A binder for this site on acylphosphatase from Hyphomicrobiales had to deal with mixed chemistry. A helix and the strand beside it offered nonpolar surface and exposed backbone, but set among them were acidic side chains and neighboring arginines. Covering such a surface means displacing water from charges of both signs, which is costly unless they find new partners. Everything said here about structures and binding outcomes came from computational prediction, not measurement.

Target sequence: MNEKARLVFKGHLNPDAFIEFAGHRARRLDITLEITSADDAALSVTVEGAADLVDAFEMACSLGPYDCLVLDVVRTAA

Starting antibody Fv: VH: QVQLVQSGAEVKKPGASVKVSCKAFGYNFTGYFMHWVRQAPGQGLEWVGWIIPVTGKTNYAQKFQGRVTMTRDTSISTAYMELSRLRSDDTAVYYCAREGNYNGAIGIWGQGTMVTVSS VL: DIQMTQSPSSVSASVGDRVTIACRASESISNELNWYQQRPGKAPQLLIYAASKLHSGVPSRFSGSGSGTDFTLTINSLQPEDFATYYCQQEDSSVWTFGGGTKLEIK

A model of the two together, with the target as the first chain:
Amino acid sequence: MNEKARLVFKGHLNPDAFIEFAGHRARRLDITLEITSADDAALSVTVEGAADLVDAFEMACSLGPYDCLVLDVVRTAA
Amino acid sequence: QVQLVQSGAEVKKPGASVKVSCKAFGYNFTGYFMHWVRQAPGQGLEWVGWIIPVTGKTNYAQKFQGRVTMTRDTSISTAYMELSRLRSDDTAVYYCAREGNYNGAIGIWGQGTMVTVSS
Amino acid sequence: DIQMTQSPSSVSASVGDRVTIACRASESISNELNWYQQRPGKAPQLLIYAASKLHSGVPSRFSGSGSGTDFTLTINSLQPEDFATYYCQQEDSSVWTFGGGTKLEIK
């Protein structure tokens, strides 16, 4: 069952590194990823994919790459 | 409809520069990576680089480091590729291509821009 | 950079034939390999992504297989519109490379 969600990852981000990380995870999880905004405080995205894989994507991006610190994640239905 | 529309053909002399534009229609321009790929006449496809439109970050193939500059103007949903110090072996069709929703594969291509470099 | 080697460089075949095109990566790329079709005078079009998944609208006579370093594109029951050049492309990490292409010609 496909789920579409909006995710906002907040913290202290290197936005270029986080976008590359998120893109790679989305590709491996077969998730459609659209970036809505990005800066050093937050990455906002819209994602669509299998519900369990969207959950896995959110978890992976909450841990983030080495040079990003994610402090909060806000998820809403899209 | 989602499409990429490129600027017209260019004829340049060796040593000059060329700037090719790529205007996006029908989708959120900043949401996806934009790639540039070229193809010399009768030859295969060659990746030139990408740009992240939301931040402006670029990544170029090593062959083009120091000669290529990719930029974008998000207010008009347009990406640009500039190639300097042109040589005859830069004669090619240059494509912009948007990263697709299918595991990063390139799903949307512009029509191509022929750049001819001749004395 | 990862090198992509395609074989054969060209193949002649008849309508109705089965054609297999090979692509080899210089190091493992898992399943991060795509196949493109390019008809003369046109931009490339995506056929297969993630080694084996058909892009929307691609006929089922096209199939892809492989993982790691060795990949195959197969066209079953070749049709007249399939005479084109085919490219594999790797996207492991942020650097992309294409195979040299395989030109499929009518016999």
């Amino acid at each position: 069952m496909n789920e579409k969600a909006r995710l906002v990852f907040k913290g202290h981000l290197n936005p270029d590194a986080f976008i590359e990380f998120a893109g790679h995870r989305a590709r491996r999880l077969d998730i459609t990823l659209e970036i809505t905004s990005a800066d050093d405080a937050a990455l906002s995205v819209t994602v669509e994919g299998a519900a369990d894989l969207v959950d896995a994507f959110e978890m992976a991006c909450s841990l983030g790459p080495y040079d990003c610190l994610v402090l909060d994640v806000v998820r809403t239905a899209a | 409809q989602v499409q990429l529309v490129q600027s017209g053909a260019e004829v340049k002399k060796p040593g000059a520069s060329v700037k090719v534009s790529c205007k996006a229609f029908g989708y959120n321009f900043t949401g996806y990576f934009m790639h540039w790929v070229r193809q010399a006449p009768g030859q295969g496809l060659e990746w030139v680089g990408w740009i992240i439109p939301v931040t402006g970050k670029t990544n170029y193939a090593q062959k083009f480091q120091g000669r290529v500059t990719m930029t974008r103007d998000t207010s008009i949903s347009t990406a640009y590729m500039e190639l300097s110090r042109l040589r005859s072996d830069d004669t090619a069709v240059y494509y912009c291509a948007r990263e697709g929703n299918y595991n990063g594969a390139i799903g949307i291509w512009g029509q191509g821009t022929m750049v001819t470099v001749s004395s | 950079d990862i090198q992509m080697t395609q074989s054969p460089s060209s193949v002649s075949a008849s309508v109705g034939d089965r054609v297999t095109i090979a692509c080899r990566a210089s190091e493992s790329i898992s399943n991060e390999l795509n196949w493109y079709q390019q008809r003369p005078g046109k931009a490339p079009q995506l056929l297969i992504y993630a080694a084996s998944k058909l892009h929307s609208g691609v006929p089922s006579r096209f199939s892809g297989s492989g993982s790691g370093t060795d990949f195959t594109l197969t066209i079953n029951s070749l049709q007249p519109e399939d005479f084109a050049t085919y490219y594999c492309q790797q996207e492991d990490s942020s650097v992309w490379t294409f195979g040299g292409g395989t030109k499929l010609e009518i016999k």

Residues are numbered sequentially along each chain, not by an antibody scheme, and binder residues are labeled heavy or light. At the start, the heavy chain covered target D16, I19 and E20 on the helix and T32, E34 and I35 on the strand, while the light chain met target R27, R28 and D30. Each variant was compared with the parent sequence, meaning the best design up to that point.

## Variant 1: heavy I52Q

Heavy I52Q, in CDR-H2, was predicted to be severely damaging. The isoleucine had rested against target I19, and with glutamine no reliable binding pose emerged. A polar amide was probably a poor partner for that hydrocarbon side chain.

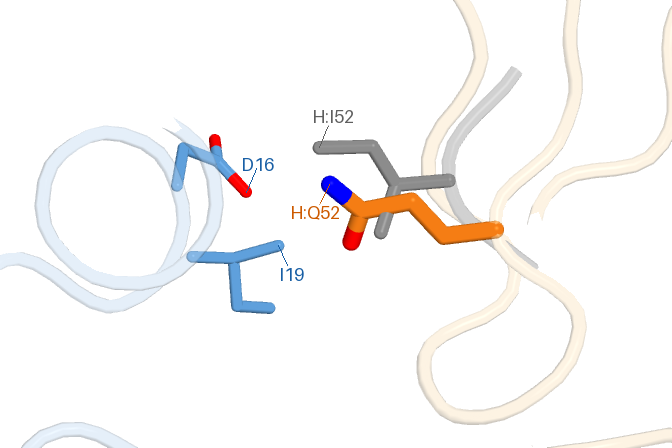
Heavy I52Q near target D16 and I19, with the old side chain in gray, the new one in orange and target residues in blue. Throughout, dashed lines are the polar contacts of just the one model drawn; the text counts only contacts that most of the models share.

## Variant 2: heavy I52L

Heavy I52L ranked far lower than the parent sequence. Leucine kept the size and nonpolar character of the residue that had met target I19, yet the complex could not be modeled with confidence. Together with the glutamine result, this suggested that isoleucine's shape, branched close to the backbone, mattered as well as its hydrophobicity.

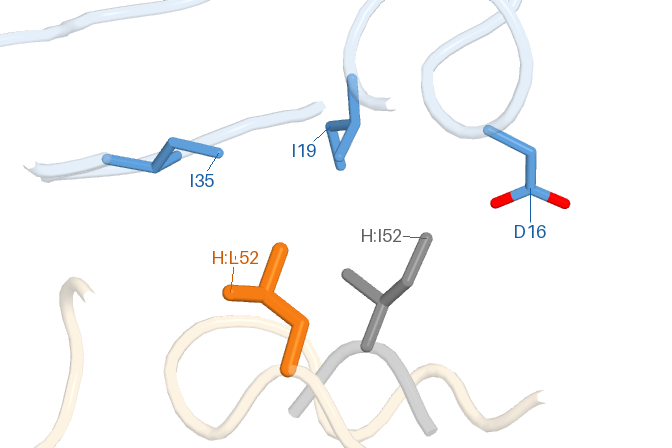
Heavy I52L beside target D16, I19 and I35.

## Variant 3: heavy Y32R

With heavy Y32R, in CDR-H1, computed binding went down sharply. The tyrosine had lain against target E34. Arginine might have seemed a natural partner for glutamate, but the binder's placement became uncertain, perhaps because a flexible charged chain could not replace the ring's broad packing surface.

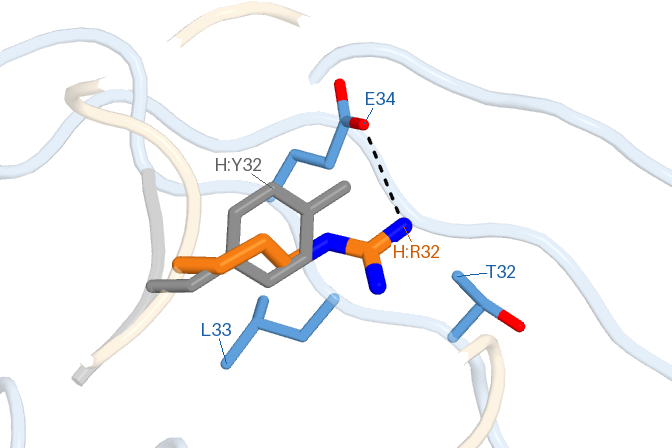
Heavy Y32R with target T32, L33 and E34.

## Variant 4: heavy N103D + light E91Q

The pair heavy N103D + light E91Q was computed to be highly unfavorable. Heavy N103 in CDR-H3 had only grazed target A26 and R27, while light E91 in CDR-L3 had packed against R27. The variant had no dependable pose. Removing a negative charge beside target R27 or adding one near target D30 could each have hurt, but the two effects were not separated.

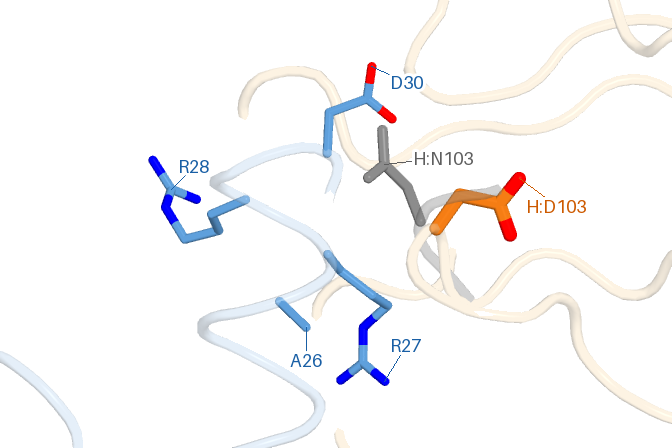
Heavy N103D, with the variant laid onto the earlier design's pose, near target A26, R27, R28 and D30.

## Variant 5: light K53H

Light K53H, in CDR-L2, was expected to give a weaker binder. The lysine had formed a salt bridge with target D30, and the histidine variant could not be placed reliably. Being shorter and mostly uncharged at neutral pH, histidine was unlikely to preserve that pairing.

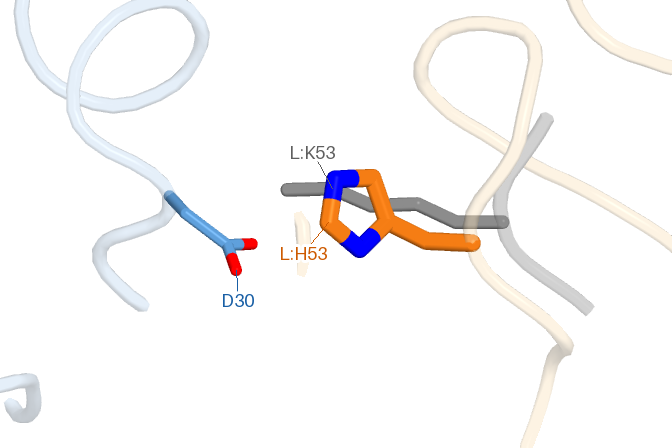
Light K53H next to target D30.

## Variant 6: heavy W50N

Heavy W50N, in CDR-H2, was predicted to be tolerated, with essentially no change in rank. Tryptophan had leaned on target E20, whereas asparagine made no lasting contact. Other residues may have compensated: heavy I52 now packed against E20, heavy K57 formed a salt bridge with it, and heavy Y102 met target T32. The starting design remained the parent sequence.

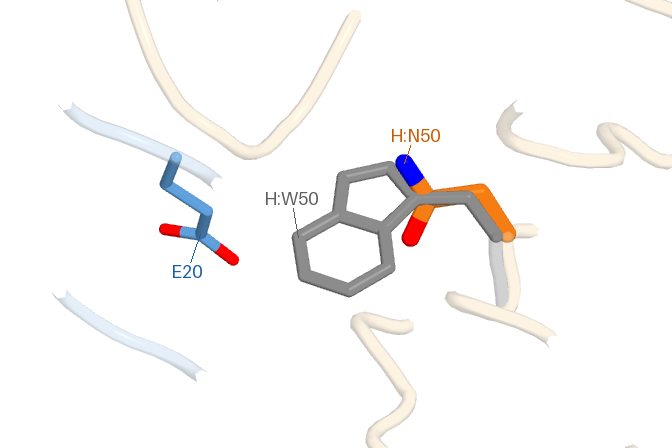
Heavy W50N and target E20.

## Variant 7: heavy N103R

Computed binding went up with heavy N103R, in CDR-H3. Where asparagine had merely brushed target A26 and R27, arginine made a hydrogen bond to target N2. Its longer reach plausibly helped, as might a positive charge near target D30, though no salt bridge from it appeared at this stage. The substitution was carried forward.

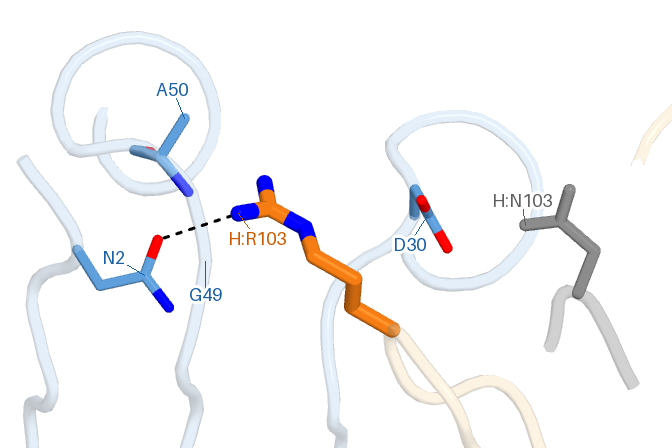
Heavy N103R, with the old binder laid onto the new pose, among target N2, D30, G49 and A50.

## Variant 8: heavy N101G

Heavy N101G, in CDR-H3, ranked about level with the parent sequence and was not adopted. The asparagine's backbone had been hydrogen-bonded to that of target L33, while glycine only skimmed target T32 and L33. A salt bridge from heavy E99 to target R27 also disappeared. The contacts did not explain why these losses cost so little.

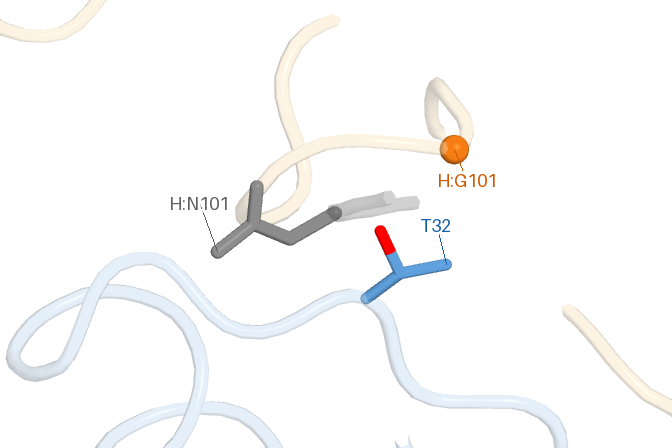
Heavy N101G near target T32, with the old binder laid onto the new pose.

## Variant 9: heavy A105G + light W96R

Heavy A105G + light W96R, in CDR-H3 and CDR-L3, was predicted to be advantageous, and both substitutions entered the parent sequence. Neither original residue had a steady target contact, nor did the new glycine. Light R96 sat close to target R27, a pairing of like charges that would ordinarily repel.

The gain may have been indirect. Heavy Y102 now packed against target G23 and L33 and made a backbone-to-backbone hydrogen bond with R27, although heavy N28 lost its hydrogen bond to target E34. This suggested that CDR-H3 had settled differently, but neither substitution could be credited alone.

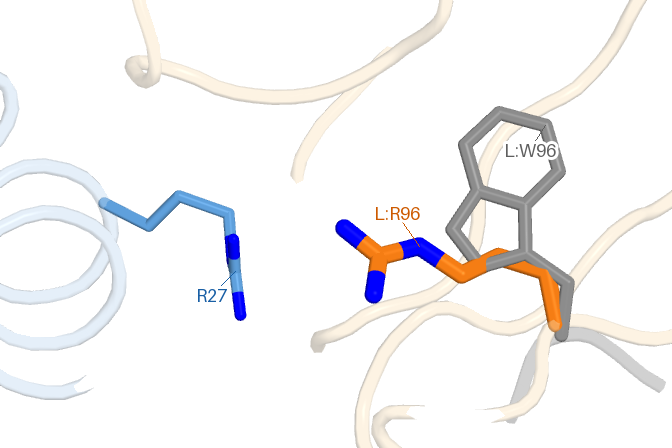
Light W96R beside target R27.

## Variant 10: heavy E99G

Heavy E99G, in CDR-H3, was expected to make a much weaker binder. The glutamate's salt bridge with target R27 vanished, and glycine offered no stable contact in its place. Heavy R103 also came away from target D30, and heavy N28 switched its hydrogen bond from the target I35 backbone to E34. A new salt bridge from light E91 to target R27 did not make up the loss. The glutamate probably helped both to balance charge and to hold the loop in position.

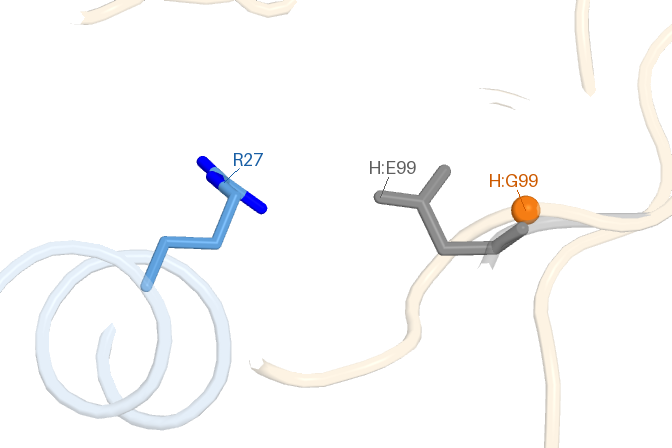
Heavy E99G with target R27.

## Variant 11: light E32T

Light E32T, in CDR-L1, sent computed binding steeply down. Glutamate had made a hydrogen bond to target H24 and a salt bridge with R27, but threonine scarcely reached target R28. New hydrogen bonds from light D92 to target H24 and from heavy N28 to target E34 were not enough. This basic stretch of helix appeared to need the glutamate's length and charge.

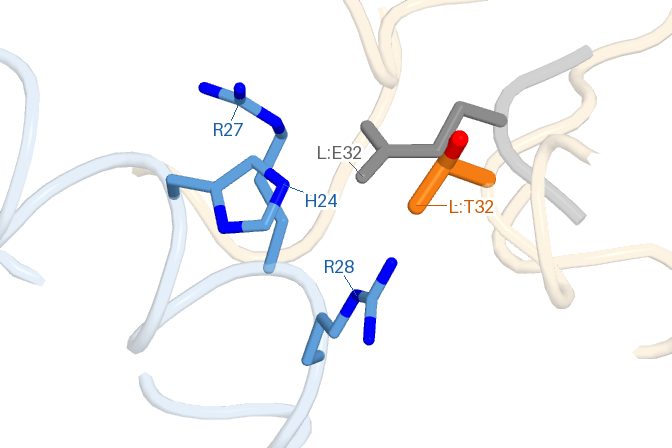
Light E32T alongside target H24, R27 and R28.

## Variant 12: heavy Y102F

Heavy Y102F, in CDR-H3, ranked higher and became the new parent sequence. Phenylalanine kept the packing against target G23 and L33 and the backbone hydrogen bond with R27, and it added contact with target I35. Without a hydroxyl needing water or a polar partner, the ring probably fitted better on the nonpolar surface between helix and strand.

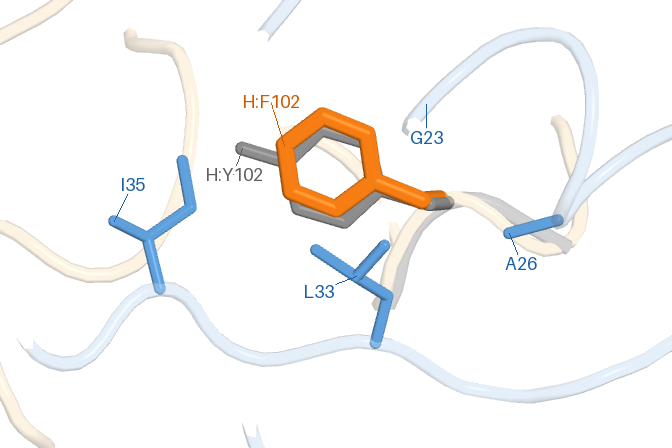
Heavy Y102F among target G23, A26, L33 and I35.

## Variant 13: heavy I106L

Heavy I106L, in CDR-H3, was computed to be strongly unfavorable. Neither residue touched the target consistently, but other contacts changed. Heavy F102 lost its backbone hydrogen bond with target R27, heavy R103 left target T32, and heavy N28 replaced heavy Y32 as a hydrogen-bond partner of target E34. The isoleucine may therefore have supported the loop's shape from within the antibody.

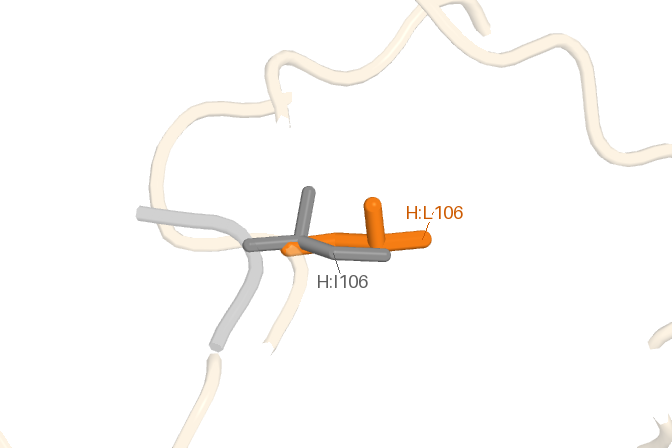
Heavy I106L, with no target residue close enough to be drawn.

## Variant 14: heavy N101G

Tried on the updated parent sequence, heavy N101G left computed binding about unchanged and was not kept. Glycine gave up the asparagine's packing against target T32 but retained the backbone hydrogen bond with L33. In both backgrounds, this side chain seemed to contribute little.

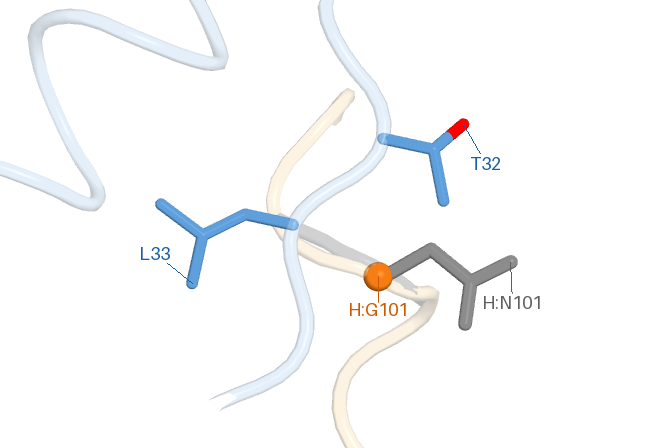
Heavy N101G beside target T32 and L33.

## Variant 15: heavy Y32V

Heavy Y32V was predicted to be damaging. Tyrosine had both packed against and hydrogen-bonded to target E34, whereas valine made only glancing contact with target L33. Heavy N28 took up both kinds of contact with E34 without restoring the rank. Since arginine had also fared poorly here, the aromatic ring itself was probably useful.

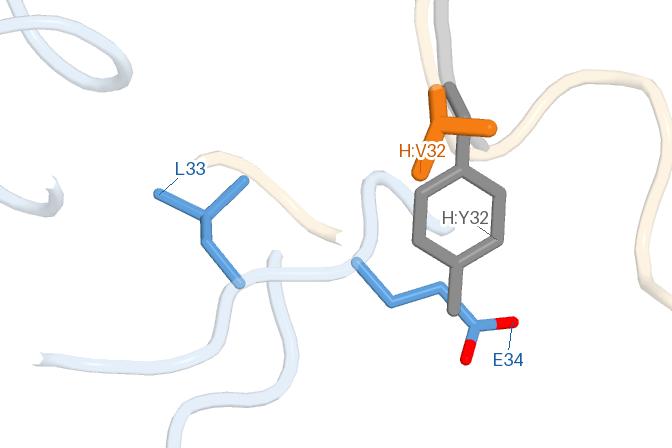
Heavy Y32V near target L33 and E34.

## Variant 16: heavy N28S + heavy F102Y

The combination heavy N28S + heavy F102Y ranked lower. In CDR-H1, the asparagine's hydrogen bond to the target I35 backbone gave way to a faint serine contact with E34. In CDR-H3, tyrosine held none of phenylalanine's contacts with target G23, R27, L33 and I35. Variant 12 suggested that restoring the hydroxyl explained some of the decline, but the serine's share remained unknown.

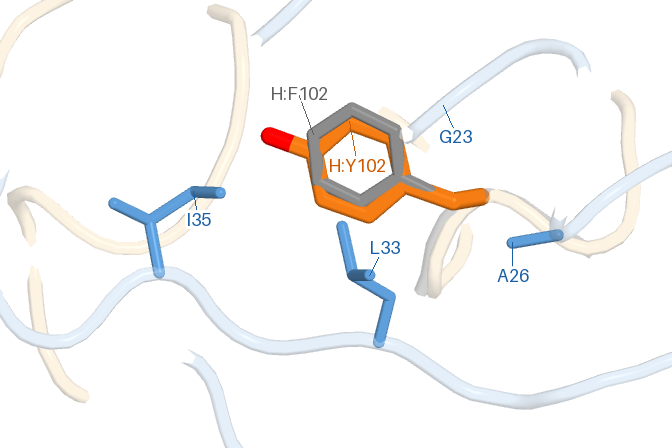
Heavy F102Y with target G23, A26, L33 and I35.

## Variant 17: heavy G100T

Heavy G100T, in CDR-H3, was computed to be favorable and was retained. Neither residue made a persistent target contact, and heavy Y32 lost its hydrogen bond to target E34, so the contacts did not account for the gain. One possibility was that threonine, which allows fewer backbone conformations than glycine, steadied the loop.

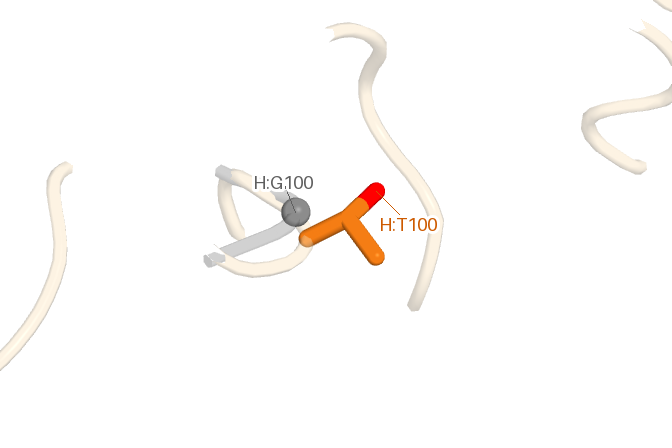
Heavy G100T, with no target residue near enough to appear.

## What the predictions favored

Variant 17 was the best design overall, ranking far higher than the start with a confidently predicted interface. It carried heavy G100T + Y102F + N103R + A105G and light W96R.

Final sequence: VH: QVQLVQSGAEVKKPGASVKVSCKAFGYNFTGYFMHWVRQAPGQGLEWVGWIIPVTGKTNYAQKFQGRVTMTRDTSISTAYMELSRLRSDDTAVYYCARETNFRGGIGIWGQGTMVTVSS VL: DIQMTQSPSSVSASVGDRVTIACRASESISNELNWYQQRPGKAPQLLIYAASKLHSGVPSRFSGSGSGTDFTLTINSLQPEDFATYYCQQEDSSVRTFGGGTKLEIK

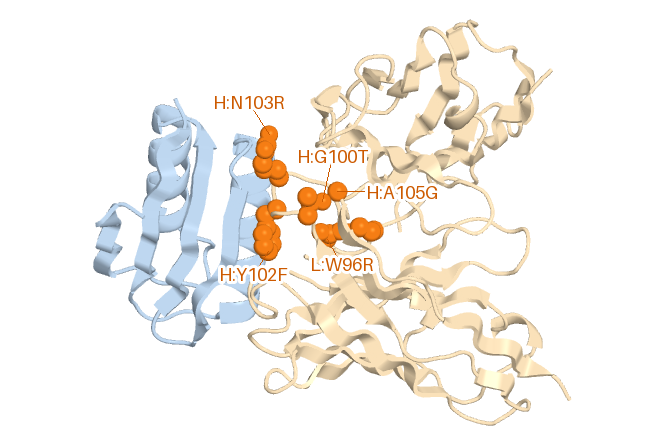
The whole final complex, with the target in pale blue, the binder in pale orange and side chains that differ from the start as orange spheres.

On the nonpolar surface, the predictions favored closely fitted side chains: isoleucine at heavy 52 against target I19, which heavy F33 also touched, and phenylalanine at heavy 102 against target G23, L33 and I35. Along the strand, they favored tyrosine at heavy 32 against target E34, with the backbones of heavy G31 and N101 bonded to those of target I35 and L33.

Around that surface, they mostly favored long side chains of complementary charge. Light E32, E91 and D92 met the target's R27 and R28 patch, and glutamate at heavy 99 was worth keeping, although its salt bridge was not among the final contacts. Lysine at light 53 and arginine at heavy 103 both paired with target D30.

The side chains of heavy W50 and N101 appeared replaceable despite touching the target. The changes to avoid, according to the predictions, were removing the charges at heavy 99, light 32 or light 53, losing the ring at heavy 32, adding polarity at heavy 52 or 102, and exchanging isoleucine for leucine at heavy 52 or 106.